The target was a transglycosylase SLT domain-containing protein from an unclassified Mesorhizobium, possibly a single domain of it. Its site combined a hydrophobic helical surface with a largely charged rim. All structures and binding outcomes described here were computed, and none was measured in an assay.

Target sequence: MHCAAAPERTRETFKAFATCQASLYGLEPVLAHAVMEIESRFDPAVRGADGEIGLMQVMPATARMLGFRGSPEELGEPATNIAFGVRYPAQEKCGTAASKTLRSG

Starting binder, 86 residues: MEELIERLAELKDEVRAEMKAELRARGIEDNPDAPQEVAKMILGSVLAVLLKGGSPEDVDERRFAKHPGIFAKIVRRVRRILRELR

In silico complex, binder last:
């Protein structure tokens, strides 16, 4: 199953894509939605003080660990950001150390 | 709901900063991303439960077993926020 991103950049389209991504990884969709609410208020342009990027405030180092190979600007794209923002919690269970065994899926 | 979300975002930043300071004081330097991720997931989980009509205590704390003291602190602070916003 592949998740498709709608072309509109709205709260509703970001939620729909996050729902699909969360379902793929066994997370409750409302958790992904809540993270975006708190982290970015659904604004994909948000940048955090420690270098967090985008809708789910993903750290570039975390994304690279999960197999992301693009630029930080590419990580800010909504679909990309949501995909990596959901993937880390699903695989790490919020551990204190990043896993080094994850390959890009 | 806007005020609650703003207060939760502020709390998340405070918790992240506290976790970073604690790790630095203990000389733990090898995972600077963990405090941000843990704070994000705890506060996200709290808001998710509240959005479903539940209480902060309904969050499954086993997801945060590596950080048990932080979860209890956050729940307590969220309950204070909820009382202040009623």
């Amino acid at each position: 199953m592949h998740c498709a991103a709608a072309p509109e950049r709205t709260r509703e389209t970001f939620k729909a894509f996050a729902t699909c991504q969360a379902s793929l990884y066994g997370l409750e969709p409302v958790l992904a939605h809540a993270v975006m609410e708190i982290e970015s208020r659904f604004d994909p342009a948000v940048r955090g003080a420690d270098g967090e990027i985008g809708l789910m405030q993903v750290m570039p180092a975390t994304a690279r660990m999960l197999g992301f190979r693009g630029s930080p600007e590419e990580l800010g794209e909504p679909a990309t950001n949501i995909a990596f923002g959901v993937r880390y919690p699903a695989q790490e269970k919020c551990g204190t150390a990043a896993s080094k065994t994850l390959r890009s899926g | 709901m806007e005020e609650l979300i703003e207060r939760l975002a502020e709390l998340k930043d405070e918790v992240r900063a506290e976790m970073k300071a604690e790790l630095r004081a203990r000389g733990i330097e090898d995972n600077p991303d963990a405090p941000q991720e843990v704070a994000k997931m705890i506060l996200g989980s709290v808001l998710a439960v509240l959005l479903k009509g539940g209480s902060p205590e309904d969050v499954d704390e086993r997801r945060f077993a590596k950080h048990p003291g932080i979860f209890a602190k956050i729940v307590r602070r969220v309950r204070r926020i909820l009382r202040e916003l009623r």

The binder's second helix lay against target Val30, Leu31, Ala34, Val35, Ile38 and Pro89, while its first ran past target Glu39, Arg41, Asp50 and Glu52. Each mutant was compared with the parent sequence, the best binder so far. Below, residues are the binder's unless assigned to the target.

The first mutant had arginine in place of Ile5, methionine in place of Lys52 and glutamate in place of Arg63. It ranked worse. Arg5 paired with target Glu37 but faced the like charge of target Arg41, where isoleucine had packed against both. Met52 gave up a salt bridge to target Glu28, and Glu63 contacted target Ala97.

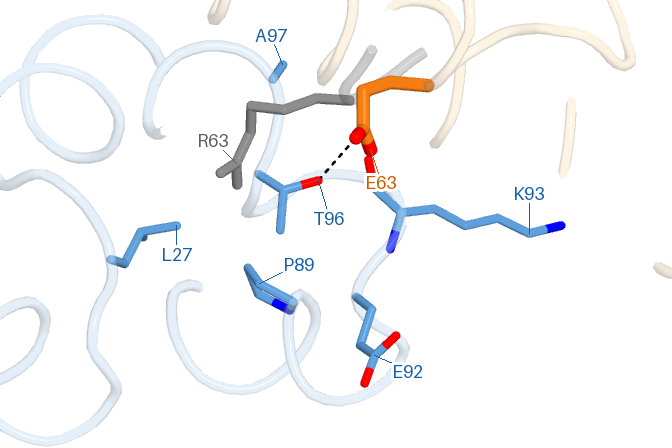
Glutamate in place of Arg63 near target Lys93 and Ala97, with the old side chain gray, the new one orange and target residues blue. Dashes in these pictures mark polar contacts in a single prediction; the discussion ignores those that don't recur across predictions.

With valine in place of Lys12, phenylalanine in place of Leu47 and methionine in place of Leu51, predicted affinity was far lower. Val12 could not keep the salt bridge to target Glu39, a plausible cost, although Arg16 switched to that partner from target Asp50. Phe47 retained leucine's contacts, whereas Met51 left target Val30.

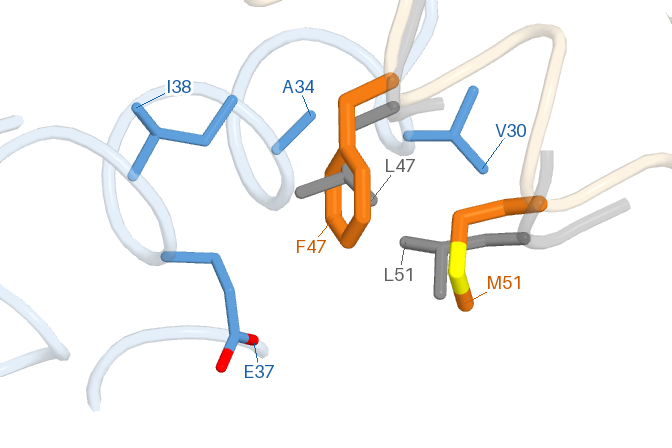
Phenylalanine in place of Leu47 and methionine in place of Leu51, with target Val30, Ala34 and Ile38.

Tyrosine in place of both Glu6 and Asp33, with valine in place of Ser45, was expected to reduce affinity greatly. Aspartate had packed against target Met59 and hydrogen-bonded to target Thr62, but the larger, rigid Tyr33 found no lasting contact. Tyr6 settled against target Arg41, which Ile5 lost, and Val45 only grazed the target.

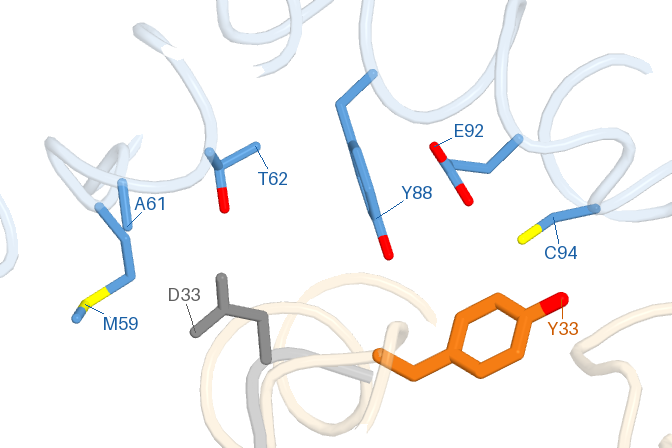
Tyrosine in place of Asp33, near target Met59 and Thr62.

A mutant with isoleucine in place of Leu8, serine in place of Ala34 and leucine in place of Glu37 ranked about the same. Ile8 still met target Ile38, Ser34 stayed clear, and Leu37 added target Glu92 to its contact with target Tyr88. Position 37 apparently did not need a charge. The parent sequence was retained.

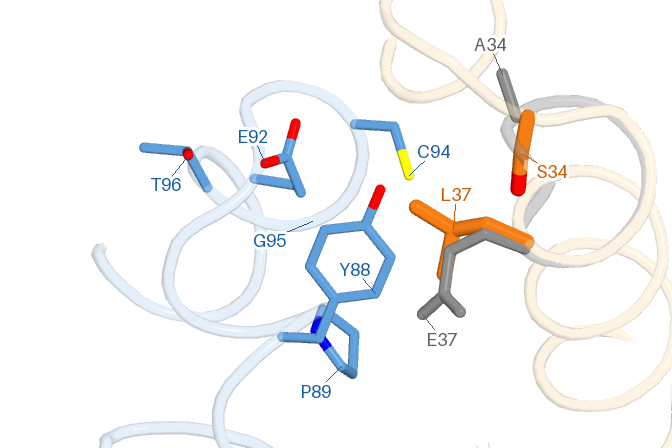
Leucine in place of Glu37 and serine in place of Ala34, near target Tyr88 and Glu92.

Glutamate in place of Asp33 and isoleucine in place of Leu47 made a mutant far inferior by the score. No reliable binding arrangement emerged, so contacts could not show whether the longer acid or the altered branching was responsible.

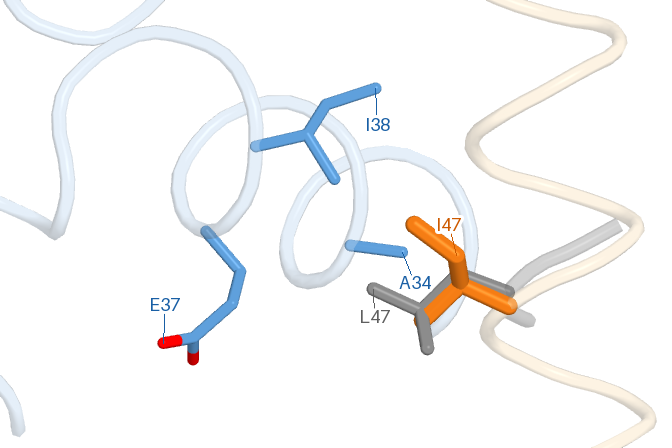
Isoleucine in place of Leu47, with target Ala34, Glu37 and Ile38.

The next mutant carried methionine in place of both Lys40 and Leu43, and arginine in place of Lys66. Predicted affinity decreased sharply. Lysine had hydrogen-bonded to the backbone of target Met56 and Gln57, which methionine's side chain cannot do. Both methionines packed against target Leu31 and Val35, and Arg66 moved from target Gly95 to Thr96, but the binder shifted, suggesting that Lys40 had anchored it.

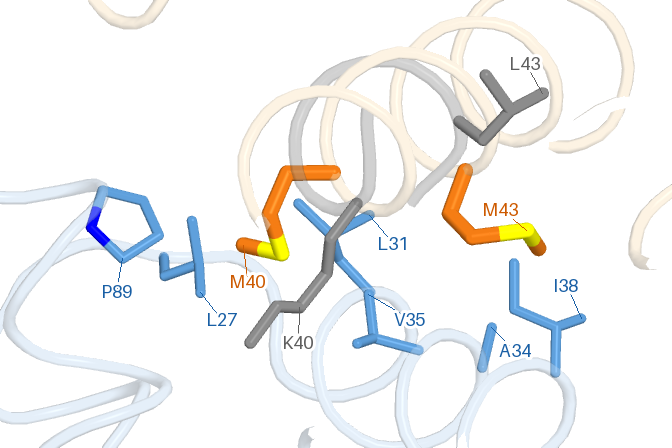
Methionine in place of Lys40 and Leu43 near target Leu31 and Val35, with the old binder laid onto the new pose.

With arginine in place of Lys12, glycine in place of Asp30 and serine in place of Glu37, the binder ranked better. Arg12 kept the salt bridge to target Glu39 and added a hydrogen bond to the backbone of target Ile38, as its multi-donor guanidinium group allows. This probably helped, since Gly30 made no steady contact and Ser37 merely brushed target Tyr88. This mutant became the parent sequence.

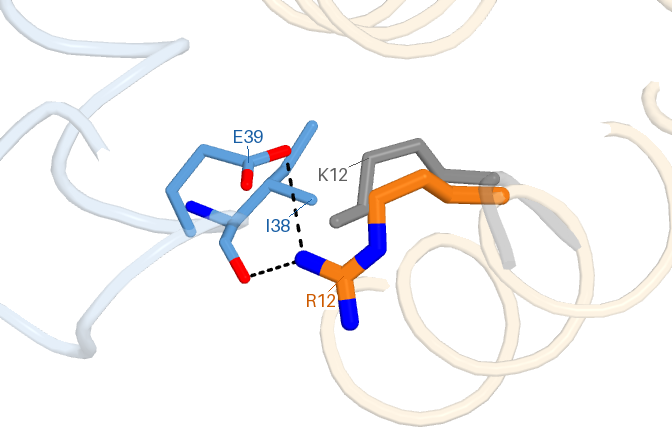
Arginine in place of Lys12, beside target Ile38 and Glu39.

For tryptophan in place of Leu8 and tyrosine in place of both Arg12 and Arg63, predicted affinity was much lower. The complex could not be modelled with confidence. Losing arginine's charge beside target Glu39 was one possible cause, and the added aromatic bulk another.

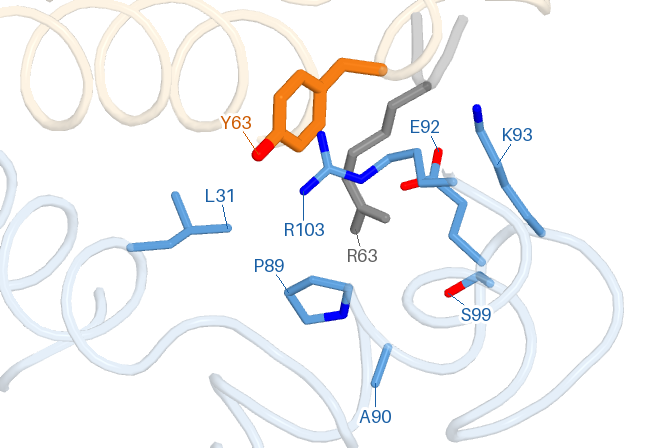
Tyrosine in place of Arg63 near target Glu92 and Lys93, with the mutant laid onto the earlier design's pose.

Isoleucine in place of both Leu8 and Gly44, valine in place of Lys52 and tyrosine in place of Arg62 together ranked far worse. Glycine had sat just off target Leu31, Ala34 and Val35. Ile44 pressed against them, the binder moved, and Lys40 lost its hydrogen bond to target Met56, implying too little room. Val52 lacked the salt bridge to target Glu28, Ile8 kept its contact, and Tyr62 made none.

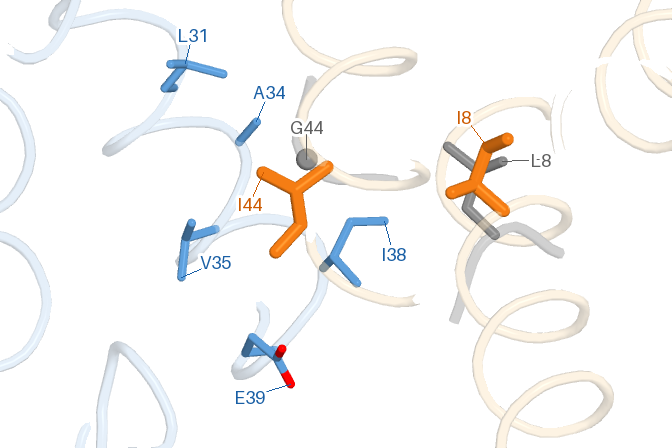
Isoleucine in place of Gly44 and Leu8, with target Leu31, Ala34, Val35 and Ile38.

Another mutant combined aspartate in place of Glu6, leucine in place of Asp33, isoleucine in place of Val46 and glutamine in place of Lys52. Predicted affinity increased. Asp6 formed a salt bridge with target Arg41. Leu33 traded a hydrogen bond for packing against target Met59 and Met65, a natural hydrophobic match. Gln52 relinquished target Glu28, but Arg63 paired with it instead, while Ile46 stayed off the interface. All four changes were carried forward.

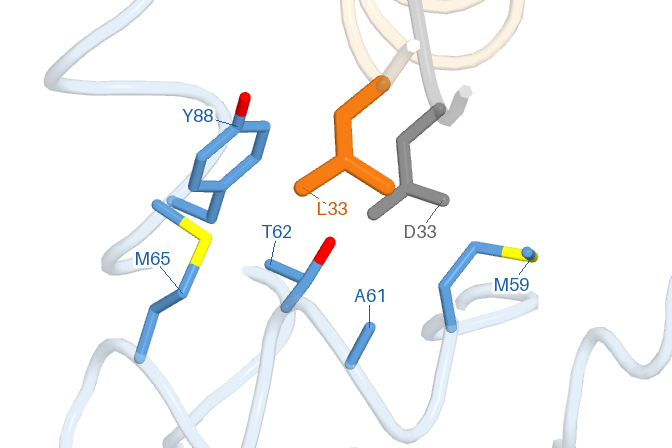
Leucine in place of Asp33, near target Met59, Thr62 and Met65.

Alanine in place of both Val38 and Leu51, with valine in place of Ala48, was expected to enhance affinity. Val48 packed against target Val30, which Ala51 and Gln52 no longer touched. Ala38 made no steady contact, and Met41 gained target Leu27. The contacts did not clearly explain the gain, but the mutant became the parent sequence.

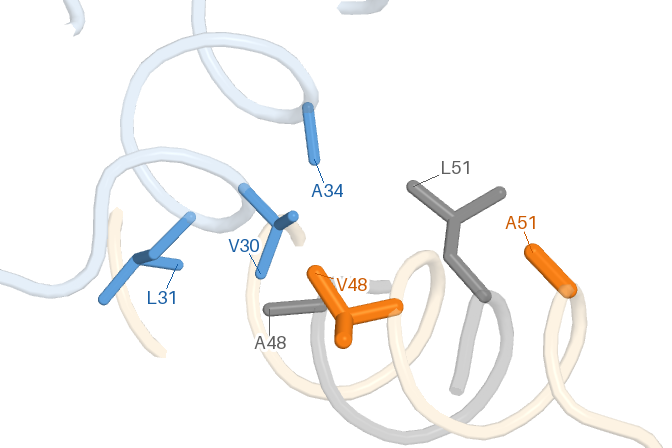
Valine in place of Ala48 and alanine in place of Leu51, near target Val30 and Leu31.

With valine in place of Gly44, isoleucine in place of Leu47 and tyrosine in place of His67, predicted affinity decreased greatly. Like isoleucine before it, Val44 met target Leu31, Ala34 and Val35 as the binder shifted, again suggesting crowding by a branched side chain. Ile47 lost target Glu37, and Tyr67 had no lasting contact.

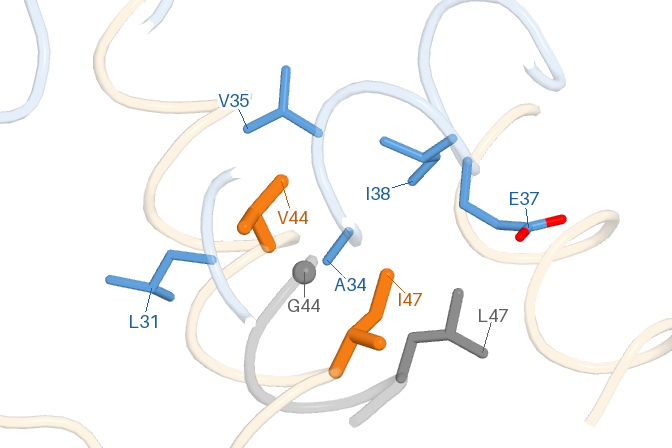
Valine in place of Gly44 and isoleucine in place of Leu47, with target Leu31, Ala34, Val35 and Glu37.

A mutant bearing phenylalanine in place of Leu8, methionine in place of Leu33, isoleucine in place of Val48 and tryptophan in place of His67 was inferior by the score. Met33 kept target Thr62 but exchanged target Met59 and Ala61 for Met65, perhaps a poorer fit. Phe8 stayed on target Ile38, Ile48 broadened its packing, and Trp67 was disengaged.

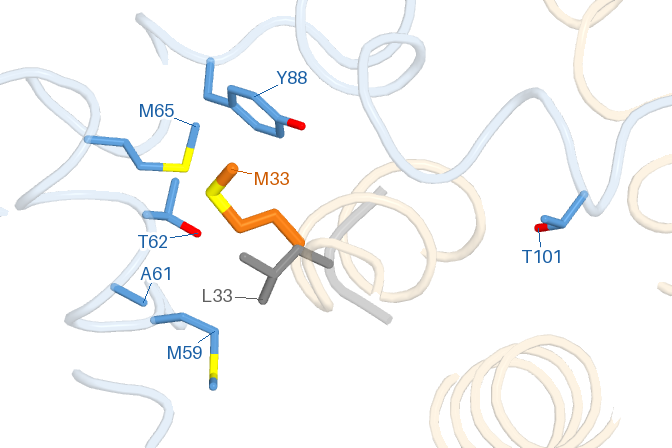
Methionine in place of Leu33, near target Met59, Thr62 and Met65.

Histidine in place of Arg12, glutamate in place of Lys20 and isoleucine in place of Leu43 gave a much lower predicted affinity. His12 kept only a hydrogen bond to target Glu39. Glu20 replaced a salt bridge to target Asp50 with a like charge beside both that residue and target Glu52, probably causing repulsion. Ile43, like leucine, only skimmed target Ile38.

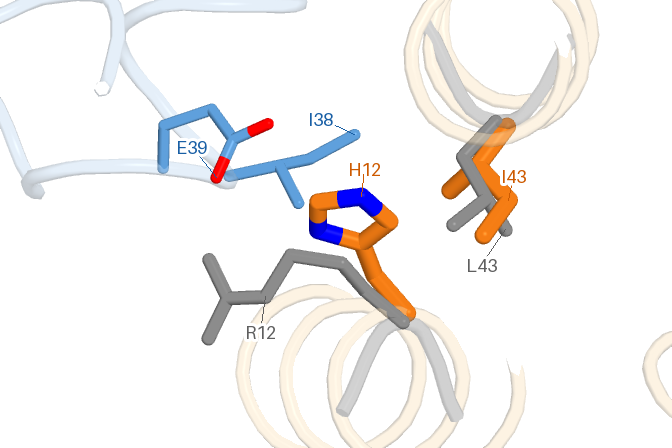
Histidine in place of Arg12 and isoleucine in place of Leu43, beside target Ile38 and Glu39.

The binder with isoleucine in place of Leu8, arginine in place of Lys20, phenylalanine in place of Leu23 and asparagine in place of Arg63 ranked far worse. Ile8 and Arg20 preserved the earlier contacts, and Phe23 made none. Neutral Asn63 lost the salt bridge to target Glu28, which may have mattered, although packing by Arg12, Lys40 and Leu47 also diminished.

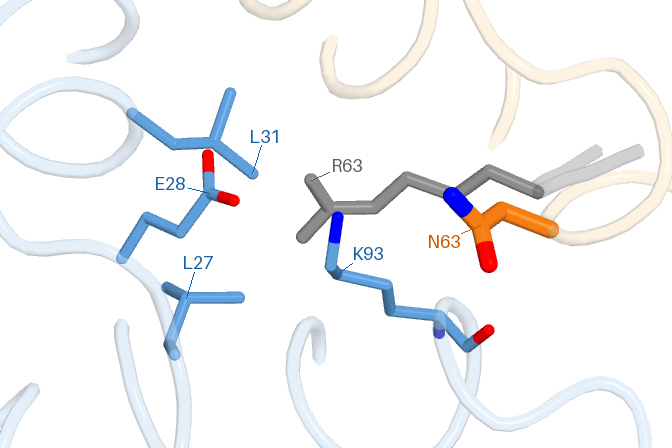
Asparagine in place of Arg63, near target Glu28 and Lys93.

With threonine in place of Ser37 and alanine in place of Gly44, predicted affinity was higher. Each change added a methyl group. Thr37 extended its packing from target Tyr88 to Pro89, and Ala44 settled against target Ala34 and Val35, apparently filling a space too small for valine or isoleucine. Leu8 lost target Ile38. Both changes were kept.

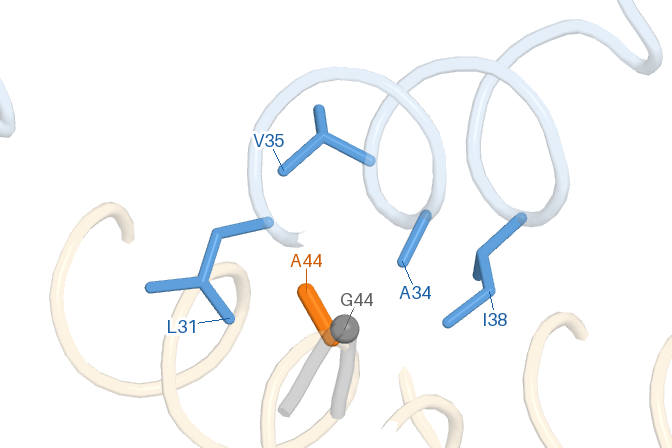
Alanine in place of Gly44, with target Ala34 and Val35.

That mutant was the best overall, ranking far above the starting binder with a confidently predicted interface.

Final binder: MEELIDRLAELRDEVRAEMKAELRARGIEGNPLAPQTAAKMILASILVVLAQGGSPEDVDERRFAKHPGIFAKIVRRVRRILRELR

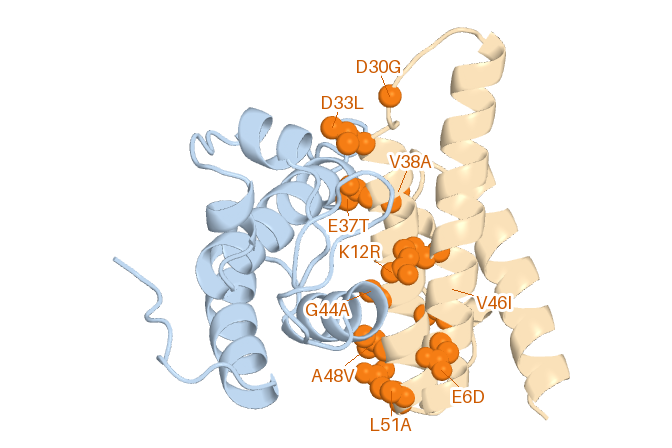
The whole final complex, with the target pale blue, the binder pale orange and side chains differing from the start as orange spheres.

Because changes came in groups, the preferences at individual positions remained inferences. On the second helix, the predictions favored closely fitting, mostly hydrophobic side chains: leucine at 33 against target Met59, threonine at 37 against target Tyr88 and Pro89, methionine at 41 against target Leu31, alanine at 44, leucine at 47 against target Ala34 and Ile38, and valine at 48 against target Val30. Among these, they favored lysine at 40 for its hydrogen bonds to the target backbone.

Around the rim, they favored complementary charges: aspartate at 6 for target Arg41, arginine at 12 for target Glu39, arginine at 16 for target Glu52, lysine at 20 for target Asp50 and arginine at 63 for target Glu28. They disfavored mutants with branched side chains at 44, replacements for Leu47 or Lys40, tyrosine or glutamate at 33, no positive charge at 12 or 63, or like charges facing the target at 5 or 20.